Designing a nanobody against an Arenibacter heavy-metal-associated domain-containing protein

The target is a heavy-metal-associated domain-containing protein from Arenibacter, possibly one domain of it: MWAVAKIQHLKTDADRLKIIRNLNRILDIRVVDVDVLEGKLFFRYKNSFAFEQAKRELYRIGYPMITYTRSGEPNESTDQSYWT

The starting nanobody, numbered sequentially like the target, is: QVQLQESGGGLVQPGGSLRLSCAASGFTVSDYAMGWFRQAPGKEREFVAASLGEIPYTNYADSVKGRFTISTDNAKNTVYLQMNSLNSGDTAVYYCAALRRIGVNRYRAENYDYWGQGTQVTVSS

Predicted complex (target, then binder):
Amino acid sequence: MWAVAKIQHLKTDADRLKIIRNLNRILDIRVVDVDVLEGKLFFRYKNSFAFEQAKRELYRIGYPMITYTRSGEPNESTDQSYWT
Amino acid sequence: QVQLQESGGGLVQPGGSLRLSCAASGFTVSDYAMGWFRQAPGKEREFVAASLGEIPYTNYADSVKGRFTISTDNAKNTVYLQMNSLNSGDTAVYYCAALRRIGVNRYRAENYDYWGQGTQVTVSS
């Protein structure tokens, strides 16, 4: 499964590296790309639990998902936070 | 040994169409970010289009959006650039490139690991 997420505060190479470093610690997550120019994160995930782990970690380190598109979703969903 | 071979360039009239091909060997195109760049005489090499391969997501330079389409044929291990509504500003040598490292900026030519030799596209009346 894949996801493309718009990430708040993703502006610099330092932001990109911090995101990569922290997400690489999550089992069943693989970062495909981090696009500083568009402020977007591209990743694969094994299951919905891994997706929610990535979402929580991004929030924790100060780079919350604003919006996202996932494989198998026909329309762009609004933010579906499980961290609260 | 990694190799990229562009083909399909040529002379075309304004408003015409052309399809560039990039045959890859020594790696699987779906495992890489694949890109097209172009270089006009006296100018620096500029980004045209990129594909992530694993994720159905593509990027285009503003000057080519809506006219150019990047695609792949995994069975042939080949990347394409369909160019429609060509104008004189599209005249350049077009290069295919592959980016091995994940998480790097695919808009910057200096980040790409492998390059083809280029194919000339000339748009003139």

All structures and binding effects here are computed, and only experiments could confirm them.

1. Q: How is recognition affected by changing the binder's Y to P at position 57, I to Y at 102 and Y to W at 107? Y57 touches target V4, E38, K40 and F42, I102 meets target V32, and Y107 meets target D35, L37 and E38. A: Predicted recognition suffers, so the starting design remains the baseline. No reliable pose emerges, though losing both tyrosines' hydrogen bonds may contribute.

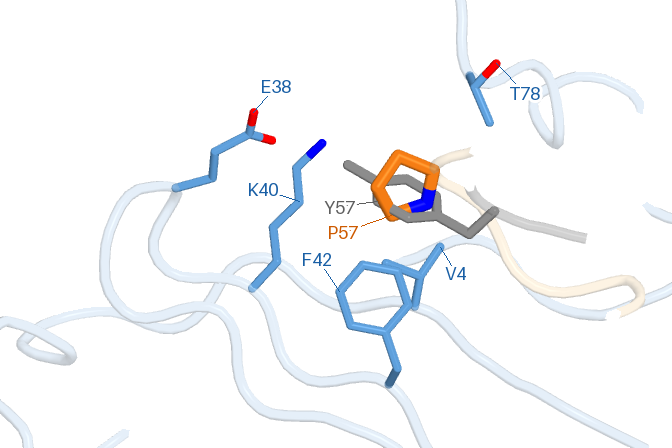
Y to P at position 57, with the old side chain gray, the new one orange, and target V4, E38, K40 and F42 blue. In every panel, a dashed line is a polar contact in that particular model; the text follows the consensus of the predictions, so the two can differ.

2. Q: Do I to V at position 55 and R to H at 106 compromise recognition? I55 packs against target W2, V32, F42 and F43, while R106 forms salt bridges with target D33 and D35. A: Yes, predicted recognition is compromised, and the baseline stays. The binder's placement is uncertain, but valine may underfill the hydrophobic patch, and histidine is mostly uncharged.

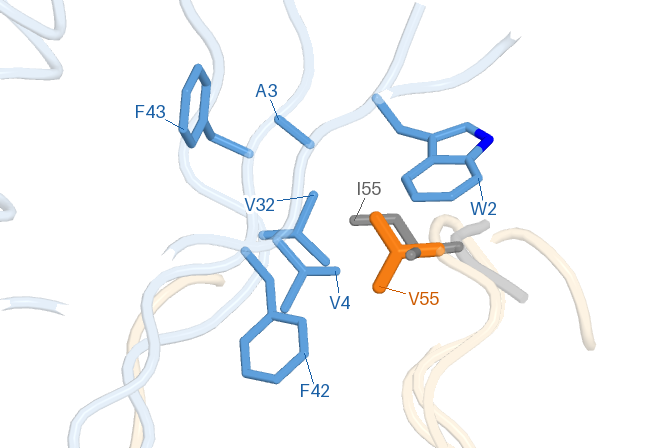
I to V at position 55, with target W2, V32, F42 and F43.

3. Q: Do L to H at position 52 and R to H at 106 improve complementarity? L52 rests on target D33 and F42, and R106 pairs with target D33 and D35. A: No, predicted binding worsens, and neither change is kept. There is no dependable structure to inspect; added polarity beside target F42 or the lost charge could be responsible.

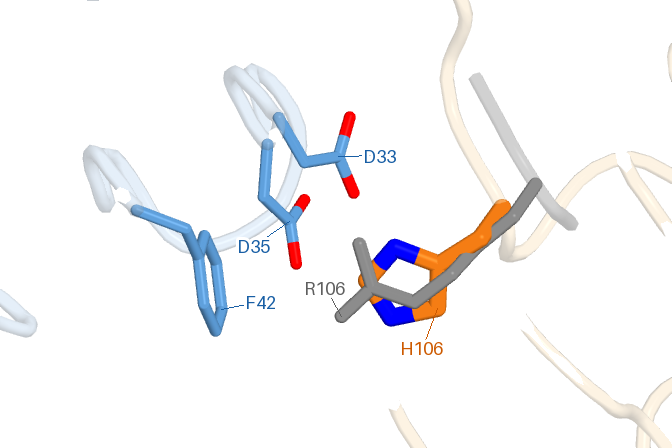
R to H at position 106, with target D33, D35 and F42.

4. Q: Could you help me understand the effect of A to T at position 33, I to L at 102 and V to Q at 104? A33 has no steady contact, I102 touches target V32, and V104 grazes target D33. A: Predicted recognition improves greatly, making this the baseline. L102 packs against target R30, Q104 brushes target R16 and D33, and T33 still lacks a steady partner. The pose shifts: binder Y57 gains target Y82 and W83, and binder T58 bonds backbone to backbone with target Y82. Engaging the target's tail may explain the gain, but no single change can be credited.

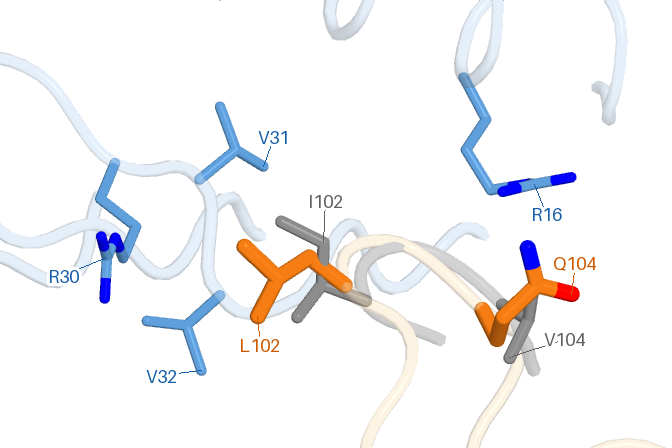
I to L at position 102 and V to Q at 104, with target R16, R30, V31 and V32.

5. Q: Is recognition compromised by I to L at position 55, R to N at 106 and Y to F at 107? I55 contacts target W2, V32 and F42, R106 pairs with target D33, D35 and E38, and Y107 hydrogen-bonds to target D35. A: Yes, predicted recognition falls sharply, and the baseline holds. No pose is trustworthy, but removing both charge and hydroxyl plausibly leaves the acidic patch short of partners.

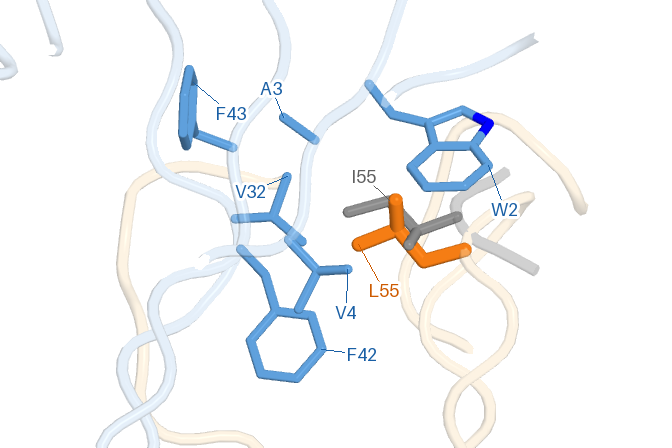
I to L at position 55, with target W2, V32 and F42.

6. Q: Is complementarity improved by P to I at position 56 and Y to F at 107? P56 lies against target W2 and shares a backbone hydrogen bond with target T84; Y107 contacts target D35 and L37. A: No, modelled binding is much worse, and the candidate is dropped. Its placement is unresolved. Proline may shape the loop, and phenylalanine cannot supply tyrosine's hydrogen bond.

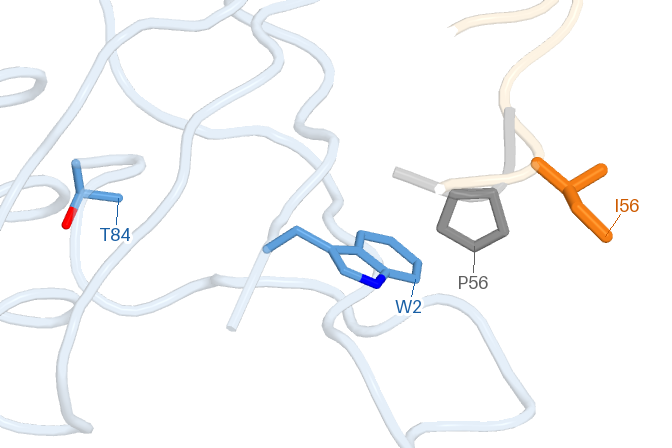
P to I at position 56, with target W2 and T84.

7. Q: What happens to recognition with Y to H at position 57, T to S at 58 and Y to F at 107? Y57 contacts target E38, K40, F42, Y82 and W83, T58 meets target Y82 and T84, and Y107 meets target D35 and L37. A: Predicted recognition suffers badly, so the baseline stands. H57 keeps only target F42, while S58 and F107 hold no steady contacts. Together, these modest substitutions seem to release both the target's tail and its acidic patch.

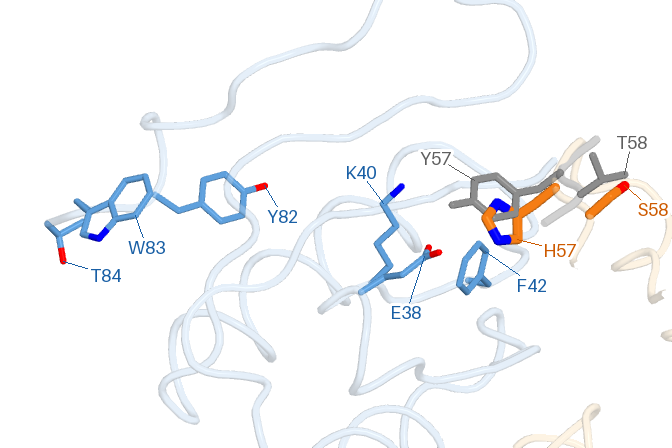
Y to H at position 57 and T to S at 58, with target F42, Y82, W83 and T84.

8. Q: Do L to I at position 52, I to W at 55 and Y to L at 57 compromise recognition? All three old residues touch target F42, and Y57 hydrogen-bonds to target E38 and K40. A: Yes, the predicted loss is large, and none is kept. No convincing pose appears. Tryptophan may be too bulky here, and leucine's side chain cannot hydrogen-bond.

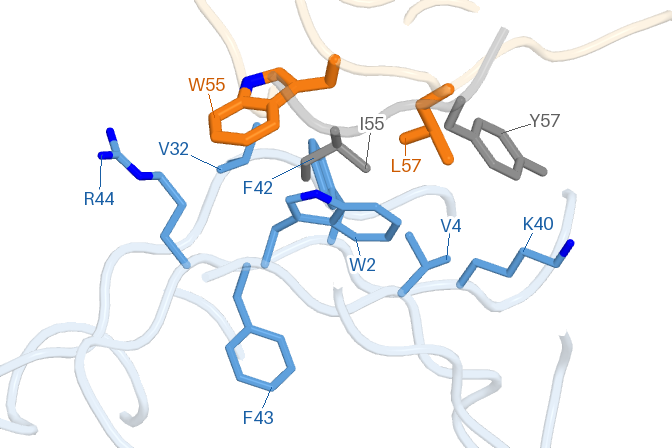
I to W at position 55 and Y to L at 57, with target W2, V32, K40 and F42.

9. Q: Do L to V at position 52 and G to N at 103 improve the fit? L52 touches target F42, and the backbone of G103 bonds to target R16 and V32. A: No, computed binding worsens greatly, and the baseline stays. V52 retains its contact. N103 keeps the bond to target R16 and touches target I20, but loses the bond to target V32. Binder Y57 and T58 also lose contacts with the target's tail. Glycine may permit a backbone shape that larger residues disturb.

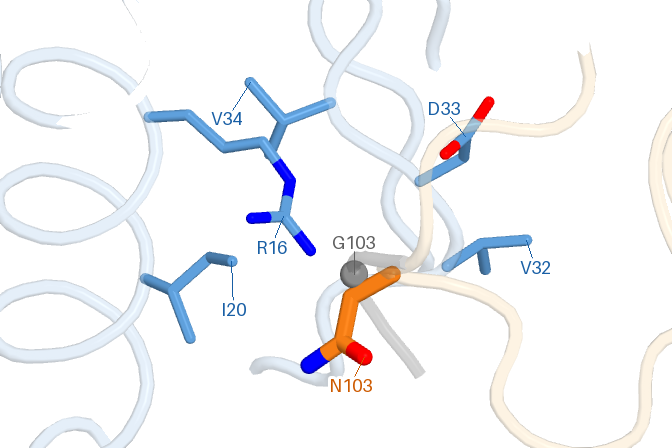
G to N at position 103, with target R16, I20 and V32.

10. Q: How does recognition respond to T to S at position 58, R to I at 106 and Y to L at 107? T58 contacts target Y82 and T84, R106 pairs with target D33, D35 and E38, and Y107 meets target D35 and L37. A: It suffers heavily in the prediction, so the changes are discarded. The binding geometry is unclear, but two hydrocarbon side chains probably suit the acidic patch poorly.

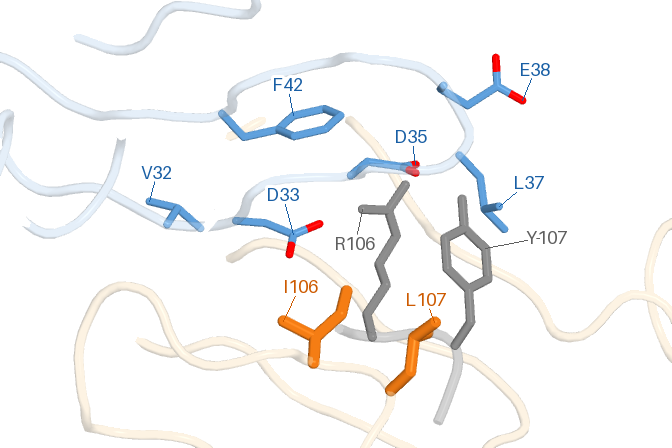
R to I at position 106 and Y to L at 107, with target D33, D35, L37 and E38.

11. Q: Do I to R at position 55 and Y to L at 107 impair recognition? I55 sits against target W2, V32 and F42, and Y107 hydrogen-bonds to target D35. A: Yes, expected recognition is far poorer, and the baseline holds. Without a credible pose, one possible explanation is the cost of placing a charge on a hydrophobic patch while also removing a hydrogen bond.

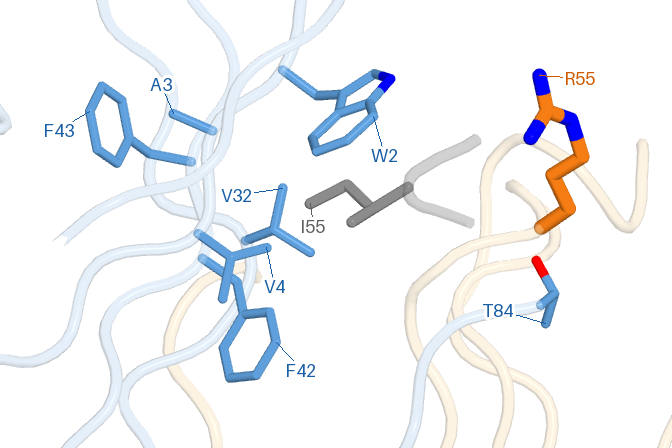
I to R at position 55, laid onto the baseline's pose, with target W2, V32 and F42.

12. Q: Does complementarity improve with L to I at position 52, L to V at 102 and R to Q at 106? L52 touches target F42, L102 touches target R30, and R106 pairs with the target's acidic patch. A: No, predicted binding is much weaker, and nothing is carried forward. The pose is uncertain, so lost charge and altered packing both remain possible causes.

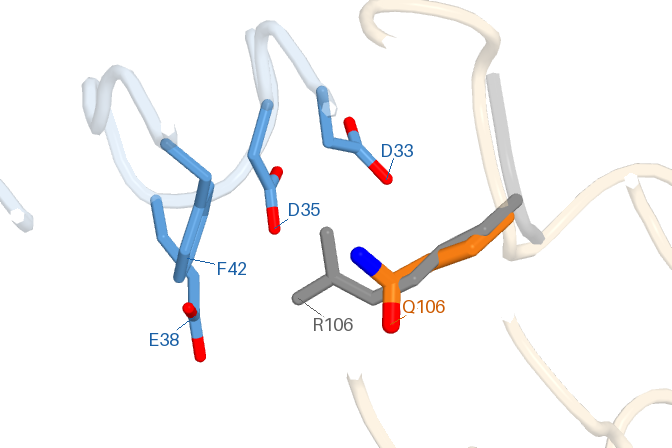
R to Q at position 106, laid onto the baseline's pose, with target D33, D35 and E38.

13. Q: Could you explain how R to Q at position 101 and Y to R at 107 affect recognition? R101 has no steady partner, while Y107 hydrogen-bonds to target D35 and leans on target L37. A: Predicted recognition improves, and this becomes the baseline. Q101 makes a backbone hydrogen bond with target R30 and packs against target V32. R107 forms salt bridges with target D35 and E38 while still touching target L37, suggesting that a long chain with a positive tip suits this spot. Either change may drive the gain, which comes despite lost packing on target Y82 and R30.

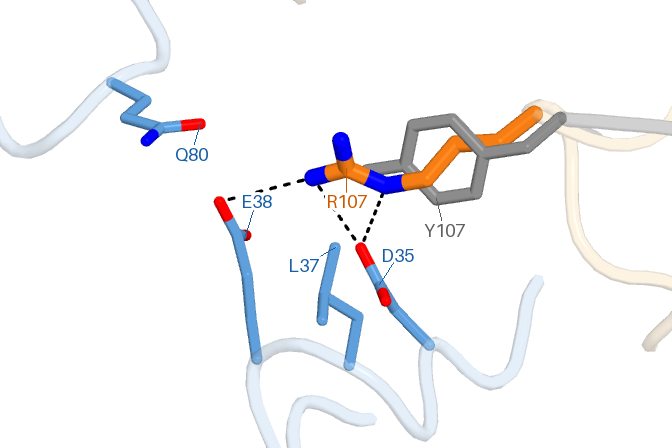
Y to R at position 107, with target D35, L37 and E38.

14. Q: Do Y to L at position 57 and Q to H at 101 compromise recognition? Y57 hydrogen-bonds to target K40 and S81 and touches target F42 and W83; Q101 contacts target R30 and V32. A: Yes, modelled recognition drops steeply, and the baseline stays. No firm pose results, but leucine probably cannot replace tyrosine's combination of ring and hydroxyl.

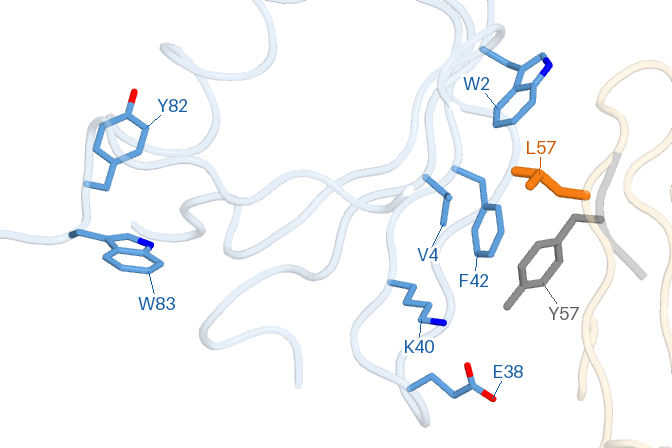
Y to L at position 57, with target K40, F42 and W83.

15. Q: Is the fit improved by E to K at position 54, P to R at 56 and N to S at 59? E54 forms a salt bridge with target R44, P56 contacts target W2 and T84, and N59 skims target E38. A: No, predicted binding is far worse, and the candidate is set aside. It cannot be placed reliably, though target R44 may repel the added positive charges.

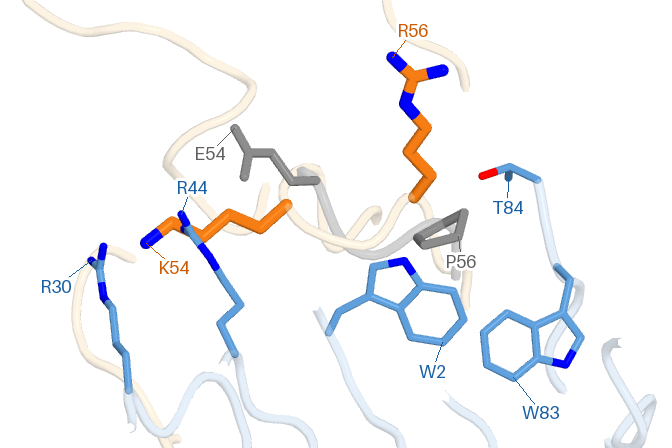
P to R at position 56 and E to K at 54, laid onto the baseline's pose, with target W2, R44 and T84.

16. Q: What do E to R at position 54 and G to P at 103 do to recognition? E54 pairs with target R44, and G103 bonds backbone to backbone with target V32. A: Predicted recognition suffers greatly, so the baseline remains. The pose shifts, R54 touches target Y82, P103 has no steady contact, and binder Q101 loses target R30 and V32. Proline's rigid backbone, which lacks an amide hydrogen, may disrupt pairing with the target's strand; the charge reversal may also hurt.

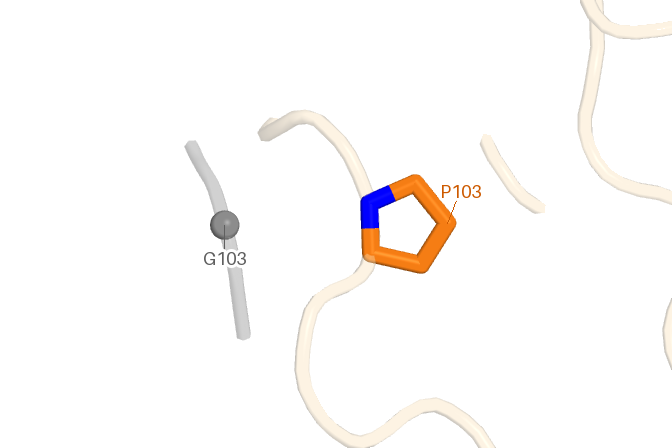
G to P at position 103, with the old binder laid onto the new pose and no target residue close enough to draw.

17. Q: Do R to G at position 106 and R to S at 108 compromise recognition? R106 forms salt bridges with target D33, D35 and E38 and touches target F42; R108 has no steady contact. A: No, predicted recognition improves, giving a new baseline. G106 keeps only a backbone hydrogen bond to target D33, and S108 has no lasting partner. Binder Q104 gains a backbone bond with target V34, binder L52 reaches target D33, and binder Y57 reaches target V4. Perhaps the loop settles better along the strand, with binder R107 supplying a charge absent from earlier candidates that replaced R106. Neither change is tested alone.

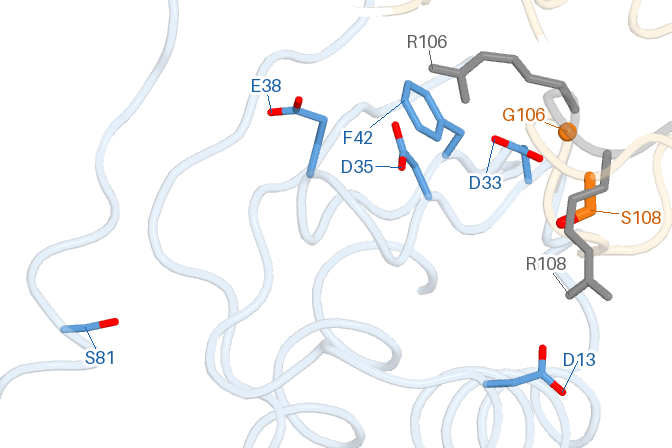
R to G at position 106 and R to S at 108, with target D33, D35, E38 and F42.

18. Q: Do V to I at position 29 and R to Y at 107 improve complementarity? V29 makes no steady contact, while R107 pairs with target D35 and touches target L37. A: No, computed binding worsens, and the baseline holds. Neither new residue engages steadily. In a shifted pose, binder D31 pairs with target R44, but hydrogen bonds to target K40 and V32 disappear. Charge at position 107 may matter especially once binder R106 is gone.

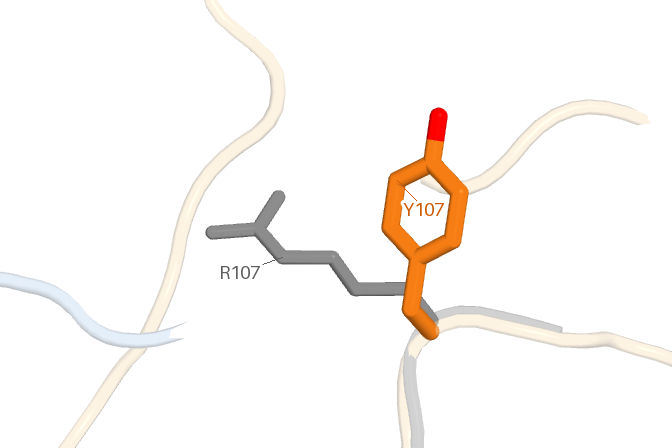
R to Y at position 107, with the old binder laid onto the new pose and no target residue near enough to draw.

19. Q: How is recognition affected by Q to R at position 101 and R to S at 107? Q101 contacts target R30 and V32, and R107 contacts target D35 and L37. A: Predicted recognition suffers severely, and neither change is kept. No clear pose emerges. Serine cannot form the salt bridge, and arginine may sit poorly beside target R30.

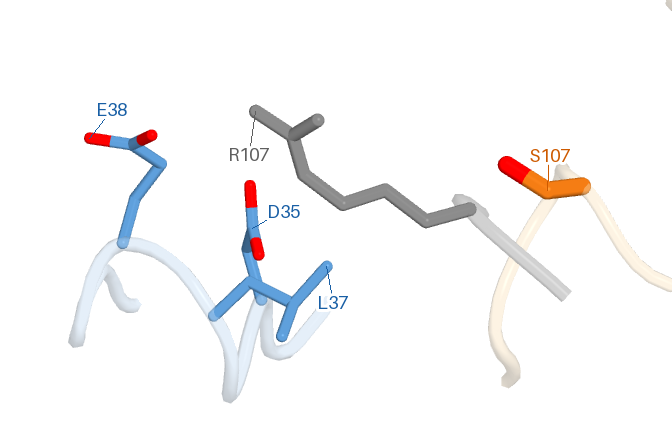
R to S at position 107, with target D35, L37 and E38.

The best design is candidate 17, which also carries the changes from candidates 4 and 13. It is predicted to bind far better than the start, with a confidently modelled interface: QVQLQESGGGLVQPGGSLRLSCAASGFTVSDYTMGWFRQAPGKEREFVAASLGEIPYTNYADSVKGRFTISTDNAKNTVYLQMNSLNSGDTAVYYCAALRQLGQNGRSAENYDYWGQGTQVTVSS

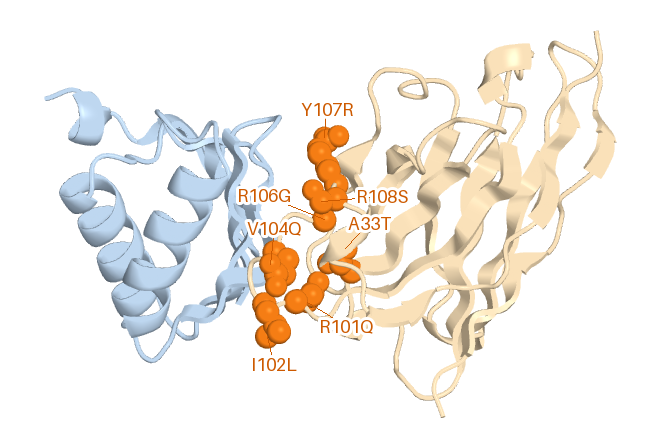
The final complex, with the target pale blue, the binder pale orange, and side chains that differ from the start as orange spheres.

The predictions favor a binder whose CDR2 loop covers the target's hydrophobic strand surface at W2, V4, V32 and F42. Binder L52 and I55 supply medium-sized aliphatic side chains, P56 a compact ring, and Y57 an aromatic ring with a hydrogen bond to target K40.

In CDR3, they favor backbone hydrogen bonds from binder Q101, G103, Q104 and G106 along the target strand from R30 to V34. Glycine appears to suit position 103, and also 106 when arginine at 107 pairs with target D35 and rests on target L37.

The predictions disfavor leaving both positions 106 and 107 without arginine, enlarging 103, replacing P56 or Y57, and putting bulk at 55 or positive charge at 54 to 56. Since every candidate combines changes, these preferences for individual positions remain inferences.